# A minibinder against the tryptophan synthase alpha chain

The target is the tryptophan synthase alpha chain from Planococcaceae.

Target sequence: MNRLEQLKSSGNKAFVAYIMAGDGGLDRLKEQVQYLQGAGVTAIEIGIPFSDPVADGPTIEAAGNRALKQGVTLQKVLEEIGSWTFDIKIPLLVMTYLNPVLKFGVGRFATECGKAGISGVIIPDLPYEHKQLVQPYMDKENIKLIQLVTLTTTDIRLDDILREAQGFVYAVTIKGITGSRDELSQDVKTFMQKIRKKSPVPVYAGFGISKSSHVELLRDDVDGFIVGSAIVEAFNAGKIEEIEPLIRAVTSA

Starting binder sequence: MDDFDDFDDFPPDGPLTRENRRRIYRSLLRYKERELREGPDDEAFQSYRIRAAYRATVRFLRRVLAQ

The predicted pose of the binder on its target:
């Protein structure tokens, strides 16, 4: 059984930790995964550094640039994960943009993800309408292709996406959760409630969740949280233990 | 460019023949070109990263479809 499907049986909210593969060197990836599993995260999303020259902005882009300077590639990441012998009990996901997958070869990508024990794949720039480029190869390896939705997703498109959704739905929270504000816009709450009512799989909220007050604002409207920048920053600062209260805030009943 | 002549054109099952893949590629190219032209510059999807990813895929698709 795919490990993402096992998460469906839990009554607690999911905490999905995001890390950038190769930030600090590819040899750090194993201990990051071991630590996060031991700290009680529900799943780990492993980002593949993207080499396109438009690299402005946030913590995750900086992490990707640091990984690229170490020579990290999609192939090296999958080989590293596939080499691990320690007991991995939680689902691992790969997050990558589409072009590296196309250049790697979609069939080869699926095969190598399967060998590495990857449970799900997130390709943010693969439109739902074109999922057939990837979906049959993922299905062959029993890997879930995760769908993303936003506030701008039309009701018709949302219904189509949710009908075939696998693993979980990645709900991107584009407003009202981040920065100095401790309030959540009603639009975001309404959006999450709508998706969760219709979704055949868990709905996880992403982007901008960094402290317990964010969790409490949205907890009743989602099945879990995807936490990125806070994890990347904490590892980079050598303060990863400071994330443990956030993990408990999400995962405690 | 030659890397994509060996691109997985022999799927084990399903409708993803070389012809079907190229048809989907043309549809995807039109979609991404439209989004680059008309899509909002939106910070929620880390819009600079998504736009860069779209441009990279457009370059790839144009090369493959020109063969």
């Amino acid at each position: 059984m795919n490990r993402l499907e096992q998460l469906k049986s839990s009554g607690n909210k999911a905490f999905v930790a995001y890390i950038m593969a190769g930030d600090g060197g590819l040899d750090r990836l194993k201990e990051q995964v071991q630590y996060l599993q031991g700290a009680g995260v529900t799943a780990i999303e492993i980002g593949i550094p993207f080499s396109d020259p438009v690299a402005d902005g946030p913590t995750i882009e900086a992490a990707g640039n640091r990984a690229l300077k170490q020579g990290v590639t999609l192939q090296k990441v999958l080989e590293e994960i596939g080499s691990w012998t320690f007991d991995i009990k939680i689902p691992l996901l790969v997050m990558t943009y589409l072009n590296p997958v196309l250049k790697f070869g979609v069939g080869r990508f699926a095969t190598e993800c399967g060998k590495a024990g990857i449970s799900g794949v997130i390709i943010p720039d693969l439109p739902y309408e074109h999922k057939q480029l990837v979906q049959p190869y993922m299905d062959k390896e029993n890997i879930k292709l995760i769908q993303l939705v936003t506030l701008t997703t039309t009701d018709i498109r949302l219904d189509d996406i949710l009908r075939e959704a696998q693993g979980f739905v990645y709900a991107v929270t584009i407003k009202g959760i981040t920065g100095s504000r401790d309030e959540l816009s009603q639009d975001v709450k309404t959006f999450m409630q709508k998706i969760r009512k219709k979704s055949p799989v868990p709905v996880y909220a992403g982007f901008g969740i960094s402290k317990s007050s964010h969790v409490e604002l949205l907890r009743d409207d989602v099945d879990g949280f995807i936490v990125g920048s806070a994890i990347v920053e904490a590892f980079n600062a050598g303060k990863i233990e400071e994330i443990e209260p956030l993990i408990r805030a999400v995962t405690s009943a | 460019m030659d890397d994509f002549d060996d691109f997985d054109d022999f799927p084990p099952d399903g409708p993803l023949t070389r012809e079907n893949r190229r048809r989907i590629y043309r549809s995807l190219l039109r979609y991404k070109e439209r989004e680059l032209r008309e899509g909002p510059d939106d910070e929620a999807f880390q819009s600079y990263r998504i736009r860069a990813a779209y441009r990279a895929t457009v370059r790839f698709l144009r090369r493959v479809l020109a063969q």

All structures and effects described here are computed predictions, and none has been checked by experiment.

## The loop between the helices and its neighbours

Under E43L+A44L+R49V, the binder's predicted affinity rises, and this variant becomes the reference, the design on which further substitutions are made. In the loop, Glu43 has no stable contact, whereas Leu43 grazes the target's Ile174. Position 44 trades Ile174 for the target's Thr150. On helix 2, Val49 rests on the target's Tyr97, as Arg49 did. Nonpolar side chains plausibly suit these surfaces, but no single substitution can take the credit.

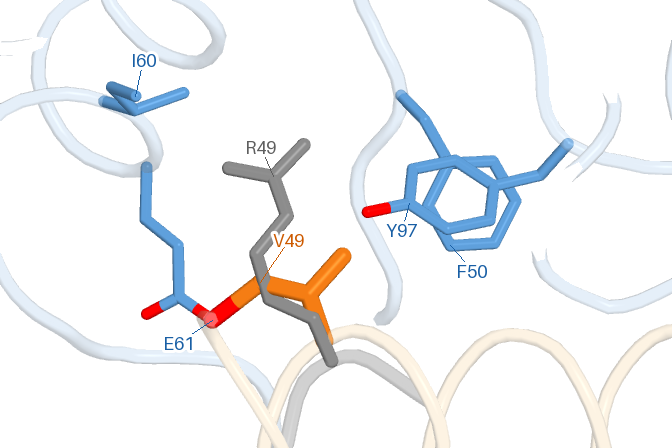
R49V near the target's Phe50, Glu61 and Tyr97, with the old side chain gray, the new one orange and target residues blue. These views use one predicted model apiece and draw its polar contacts as dashes; the description keeps to bonds found in a majority of the models.

K32R in helix 1 is predicted to weaken binding sharply and is dropped. Like Lys32, Arg32 hydrogen-bonds to the backbone of the target's Asp125, and it also packs against that residue. These contacts do not explain the loss, though the broader guanidinium group may be hard to accommodate.

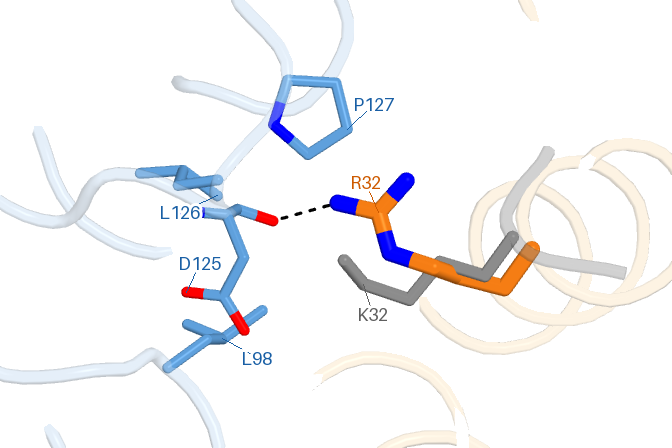
K32R beside the target's Leu98, Asp125 and Pro127.

By the model's reckoning, K32E+D42R+I50E is a far weaker binder than the reference, which stands. In the reference, Lys32 bonds to the target's Asp125, Asp42 lies against its Thr152 and Ile174, and Ile50 against its Tyr97. The variant cannot be placed reliably, so its contacts are unknown. New acids near Asp125 could be repelled, but any of the three substitutions may be responsible.

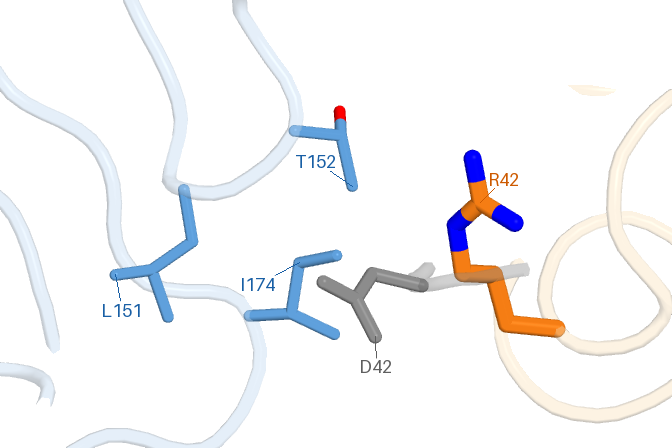
D42R, overlaid on the reference pose, near the target's Leu151, Thr152 and Ile174.

## Helix 2 and the N-terminal stretch

The Y48P+A52Q+A56L variant is expected to bind more strongly and becomes the reference. Pro48 gives up the light touch of Tyr48 on the target's Asp56. The binder's Gln52 brushes the target's Phe50 and Asp52, where alanine packed on Asp52 alone. Leu56 keeps alanine's contact with the target's Asn99 and extends to Phe50 and Asp52. Better coverage of the Phe50 ring is a reasonable explanation, although leucine's share is not isolated.

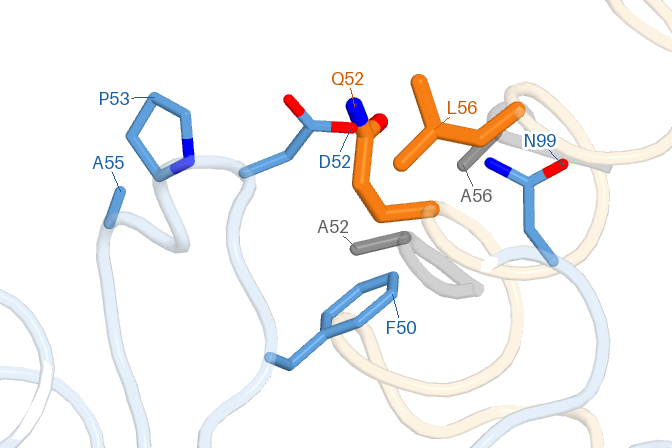
A56L and A52Q facing the target's Phe50, Asp52 and Asn99.

The modelled complex with the M1D variant is about as tight as the reference, so Met1 stays. Neither residue holds a lasting contact with the target, which probably explains why a new charge at this terminus matters so little.

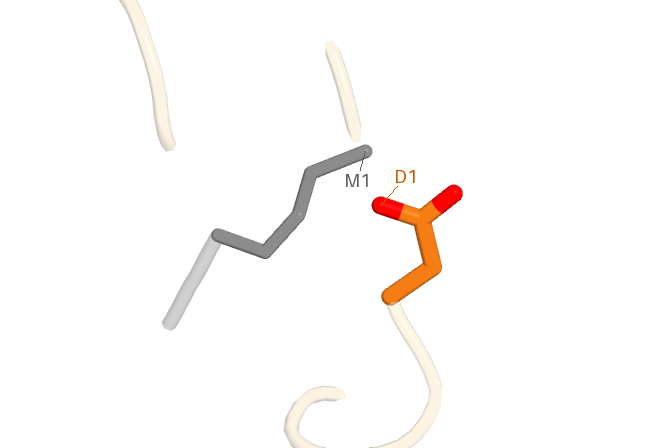
M1D, with the old binder overlaid on the new pose and no target residue close enough to show.

D2Q+G14N+L56F makes the binder's predicted binding worse and is not kept. Position 2 remains out of contact, and Asn14 loses glycine's faint touch on the target's Tyr137. Phe56 still meets the target's Phe50 and Asn99 but not Asp52, while the binder's Phe4 leaves the target's Lys103. A rigid ring may fit less well than leucine, or the loop may need glycine's flexibility.

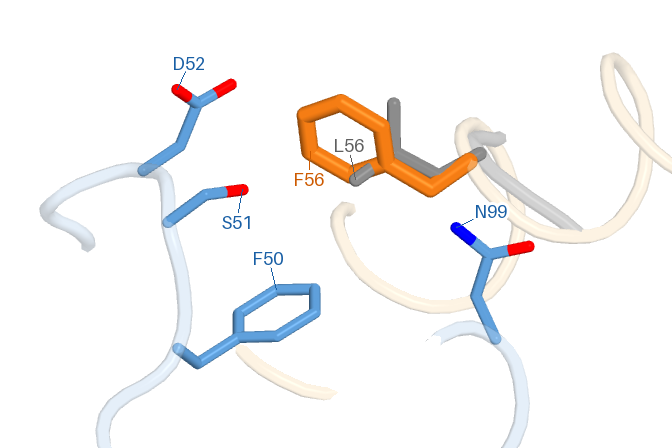
L56F beside the target's Phe50, Asp52 and Asn99.

## The loops and helix 1

Under D41G, computed affinity hardly moves, and the reference is unchanged. Either loop residue only skims the target's Thr152, so this side chain appears dispensable. The binder's Phe4 again leaves the target's Lys103, suggesting that this contact is also minor.

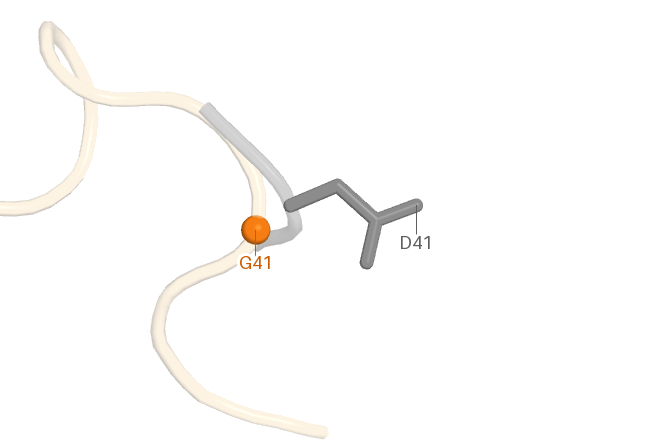
D41G, with no target residue near enough to be drawn.

P15L+I24M+L61R is predicted to weaken binding greatly and is discarded. In the reference, the loop residue Pro15 sits on the target's Pro136 and Tyr137, and Ile24 of helix 1 on its His130, Gln132 and Leu133. Leu61 of helix 2 just reaches the target's Leu102. No trustworthy pose emerges for the variant. Losing proline's rigidity or isoleucine's shape could matter, as could the new charge.

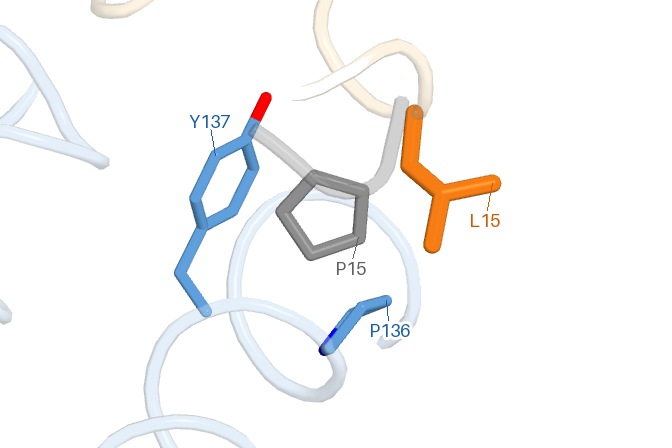
P15L, overlaid on the reference pose, beside the target's Pro136 and Tyr137.

The model rates F10H+Y31F+L61R a much weaker binder, and it too is set aside without a dependable pose. In the reference, Phe10 lies against the target's Gly105 and Tyr31 against its Pro127 and His130. Leu61 has little target contact and may instead support the binder's own fold. Arg61 is shared with the previous variant, making it a suspect, though it is never tested alone.

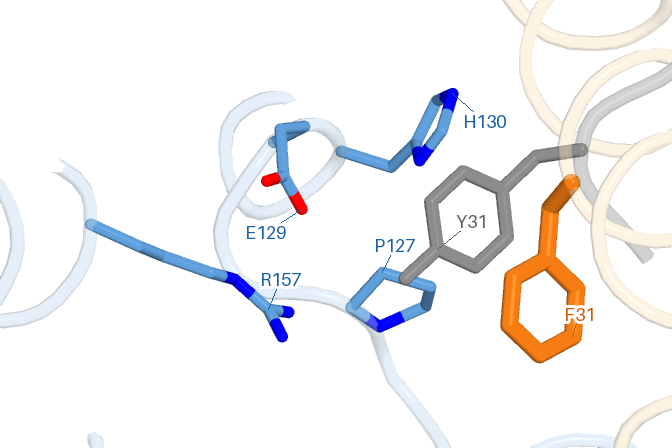
Y31F, overlaid on the reference pose, near the target's Pro127, His130 and Arg157.

The K32M variant is a stronger binder in the prediction and becomes the reference. Methionine gives up the hydrogen bond to the target's Asp125 backbone and lightly touches Leu98, Asp125 and Pro127. Elsewhere, the binder's Ile50 gains contact with Asp125, and its Gln52 packs against and hydrogen-bonds to the target's Asp52. Taken with K32R, this suggests that the partly nonpolar site prefers a slim, neutral side chain. A hydrogen bond may not repay the cost of stripping water from a charge.

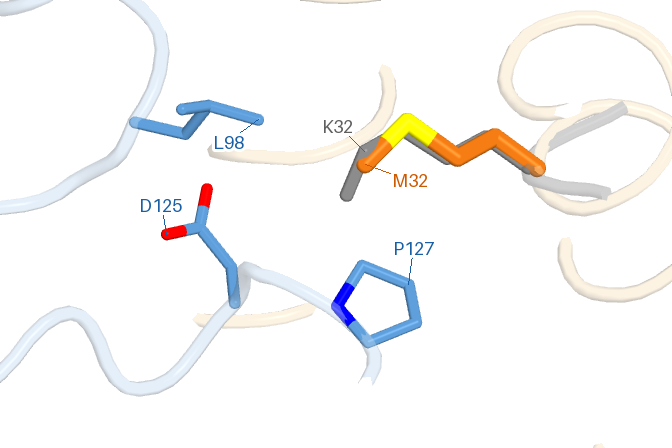
K32M among the target's Leu98, Asp125 and Pro127.

## Around the target's Thr152

The complex with R21M+D42E+L43N is predicted to be looser, so the reference holds. By now, the binder's Asp42 hydrogen-bonds to the target's Thr150 and Thr152 and forms a salt bridge with Arg157. The longer Glu42 merely brushes Thr152 and Thr154. Asn43 keeps the backbone hydrogen bond to Thr152 but loses leucine's packing on Thr150, Thr152 and Lys175. On helix 1, Met21 adds only a faint touch on the target's Tyr137. The lost loop contacts are the likeliest cause.

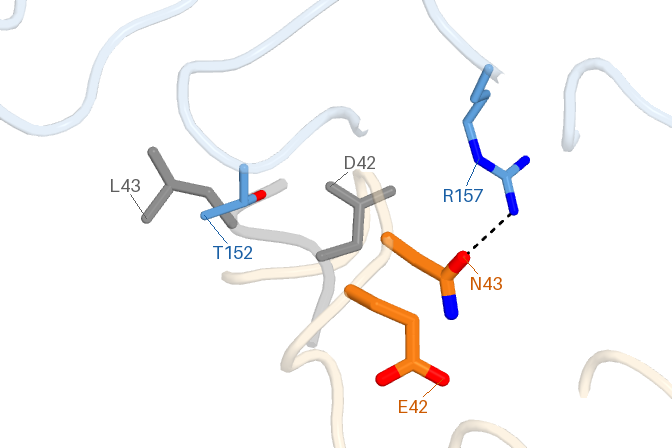
L43N and D42E near the target's Thr152 and Arg157, with the old binder overlaid on the new pose.

D42L makes the binder's expected binding worse, and Asp42 is retained. Leucine can form neither the side-chain hydrogen bonds nor the salt bridge, and it scarcely reaches the target's Thr152. The binder's Leu43 gains contact with the target's Ile174, but that does not compensate. This lone substitution supports the idea that the polar pocket wants a short acid.

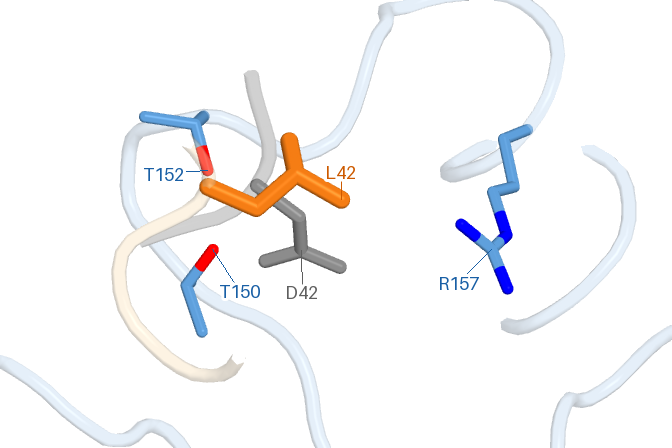
D42L beside the target's Thr150, Thr152 and Arg157.

## Helix 2 and the flanking loops

Under A53G, predicted affinity increases, and the variant becomes the reference. Ala53 packs against the target's Phe50, Tyr97 and Asp125, whereas glycine only grazes Phe50 and Asp125. The binder's Gln52 gains packing on Phe50 and its Leu43 on the target's Leu151, although Ile24 loses the target's His130. Glycine usually destabilizes a helix, but removing the methyl group here may let neighbouring residues seat better.

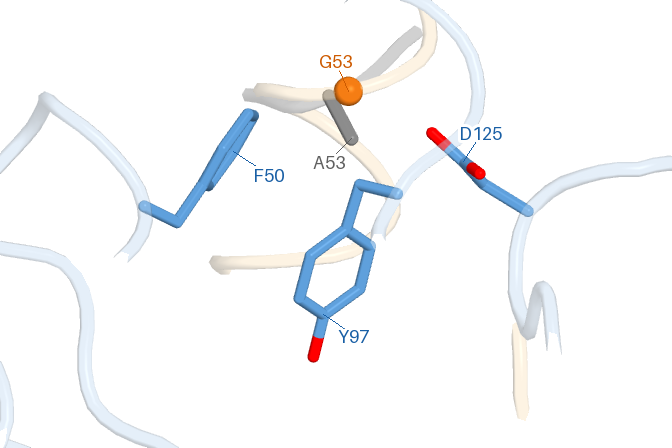
A53G facing the target's Phe50, Tyr97 and Asp125.

Q46M+L56E+F60Y weakens modelled binding and is not carried forward. Loop position 46 stays clear of the target. Tyr60 preserves phenylalanine's packing on the target's Leu102 and Lys103 and adds a hydrogen bond to the Leu102 backbone. Glu56 still meets the target's Phe50 and Asn99 but brings a negative charge close to its Asp52. That repulsion may outweigh the new bond.

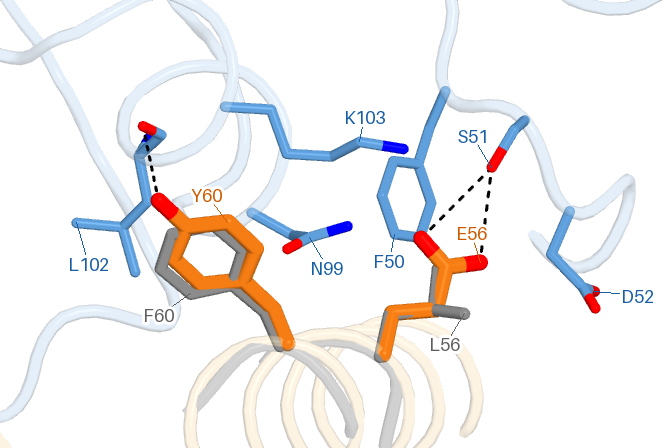
L56E and F60Y near the target's Phe50, Asp52, Asn99, Leu102 and Lys103.

By the model's estimate, F4Y binds about as well as the reference, so Phe4 remains. Neither ring has a persistent target contact at this stage, and the added hydroxyl presumably faces solvent.

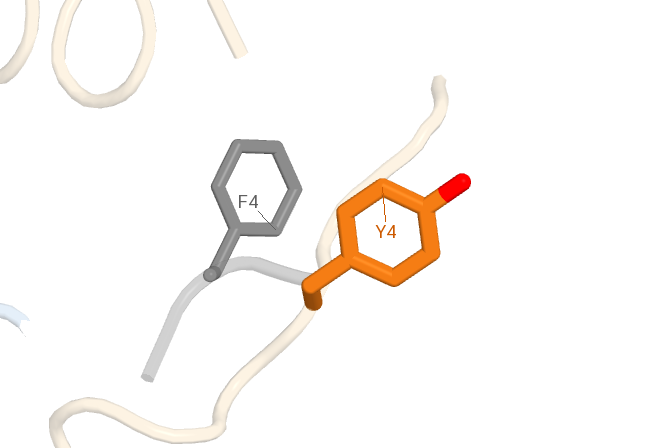
F4Y, with no target residue within drawing range.

The F10D+L43E+V49R variant is little different in predicted binding, and the reference is kept. Asp10 retains packing on the target's Tyr137 and hydrogen-bonds to it and to the Gly107 backbone. Glu43 adds hydrogen bonds to the target's Thr173 and the backbones of Leu151 and Ile174. Arg49 keeps the target's Phe50 and Tyr97, trading Val54 for Glu61.

Meanwhile, the binder's Leu16 and Gln52 lose their hydrogen bonds to the target's Tyr137 and Asp52, respectively, and its Ile50 leaves Tyr97. Gains and losses may cancel. Positions 43 and 49 regain their starting residues here, so neither seems strictly to require a nonpolar side chain.

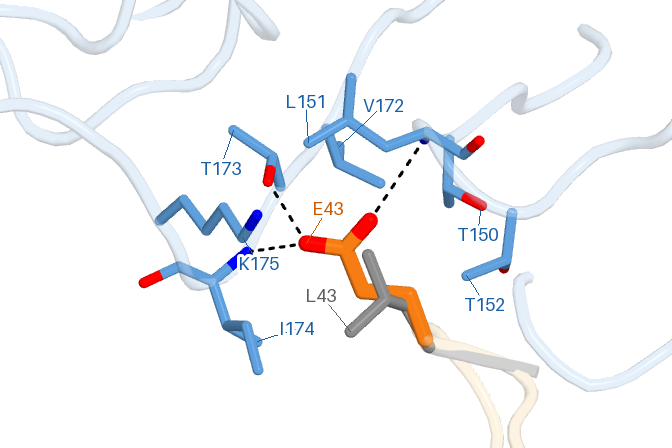
L43E among the target's Thr150, Leu151, Thr152, Thr173 and Ile174.

## The interface as a whole

The best design carries K32M+E43L+A44L+Y48P+R49V+A52Q+A53G+A56L. It is predicted to bind far better than the starting binder, with a confidently modelled interface.

Final binder sequence: MDDFDDFDDFPPDGPLTRENRRRIYRSLLRYMERELREGPDDLLFQSPVIRQGYRLTVRFLRRVLAQ

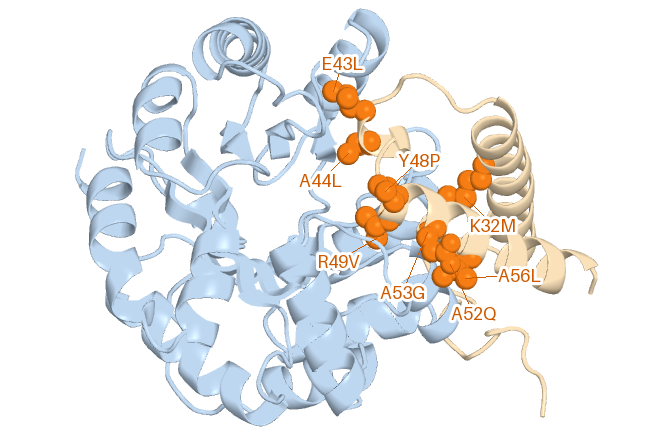
The final complex, with the target pale blue, the binder pale orange and side chains that differ from the start as orange spheres.

The predictions favor a mostly nonpolar binding face with a few well-placed polar groups. Single substitutions give the clearest guidance: the binder does best with neutral methionine at 32 beside the target's Pro127, aspartate at 42 beside Thr152, and glycine at 53 near Phe50.

Evidence from combined substitutions is less certain. It favors Leu44 against the target's Leu148, Thr150 and Val172, along with Pro48, Gln52 and Leu56 around the target loop bearing Phe50, Asp52 and Val54. Leu43 and Val49 pack well, though charged residues can be accommodated there.

The remaining interface comes from the starting binder. Its Pro15, Leu16, Ile24, Leu28 and Tyr31 offer nonpolar and aromatic surfaces to the target's stretch from Pro127 to Tyr137. Its Ile50 covers the target's Tyr97, and its Phe60 covers Leu102 and Lys103.

The predictions argue against arginine at binder position 32 and leucine at 42. More tentatively, they disfavor glutamate or phenylalanine at 56, arginine at 61, and new acids near the target's Asp125. Positions 1, 4 and 41 appear to offer little to gain.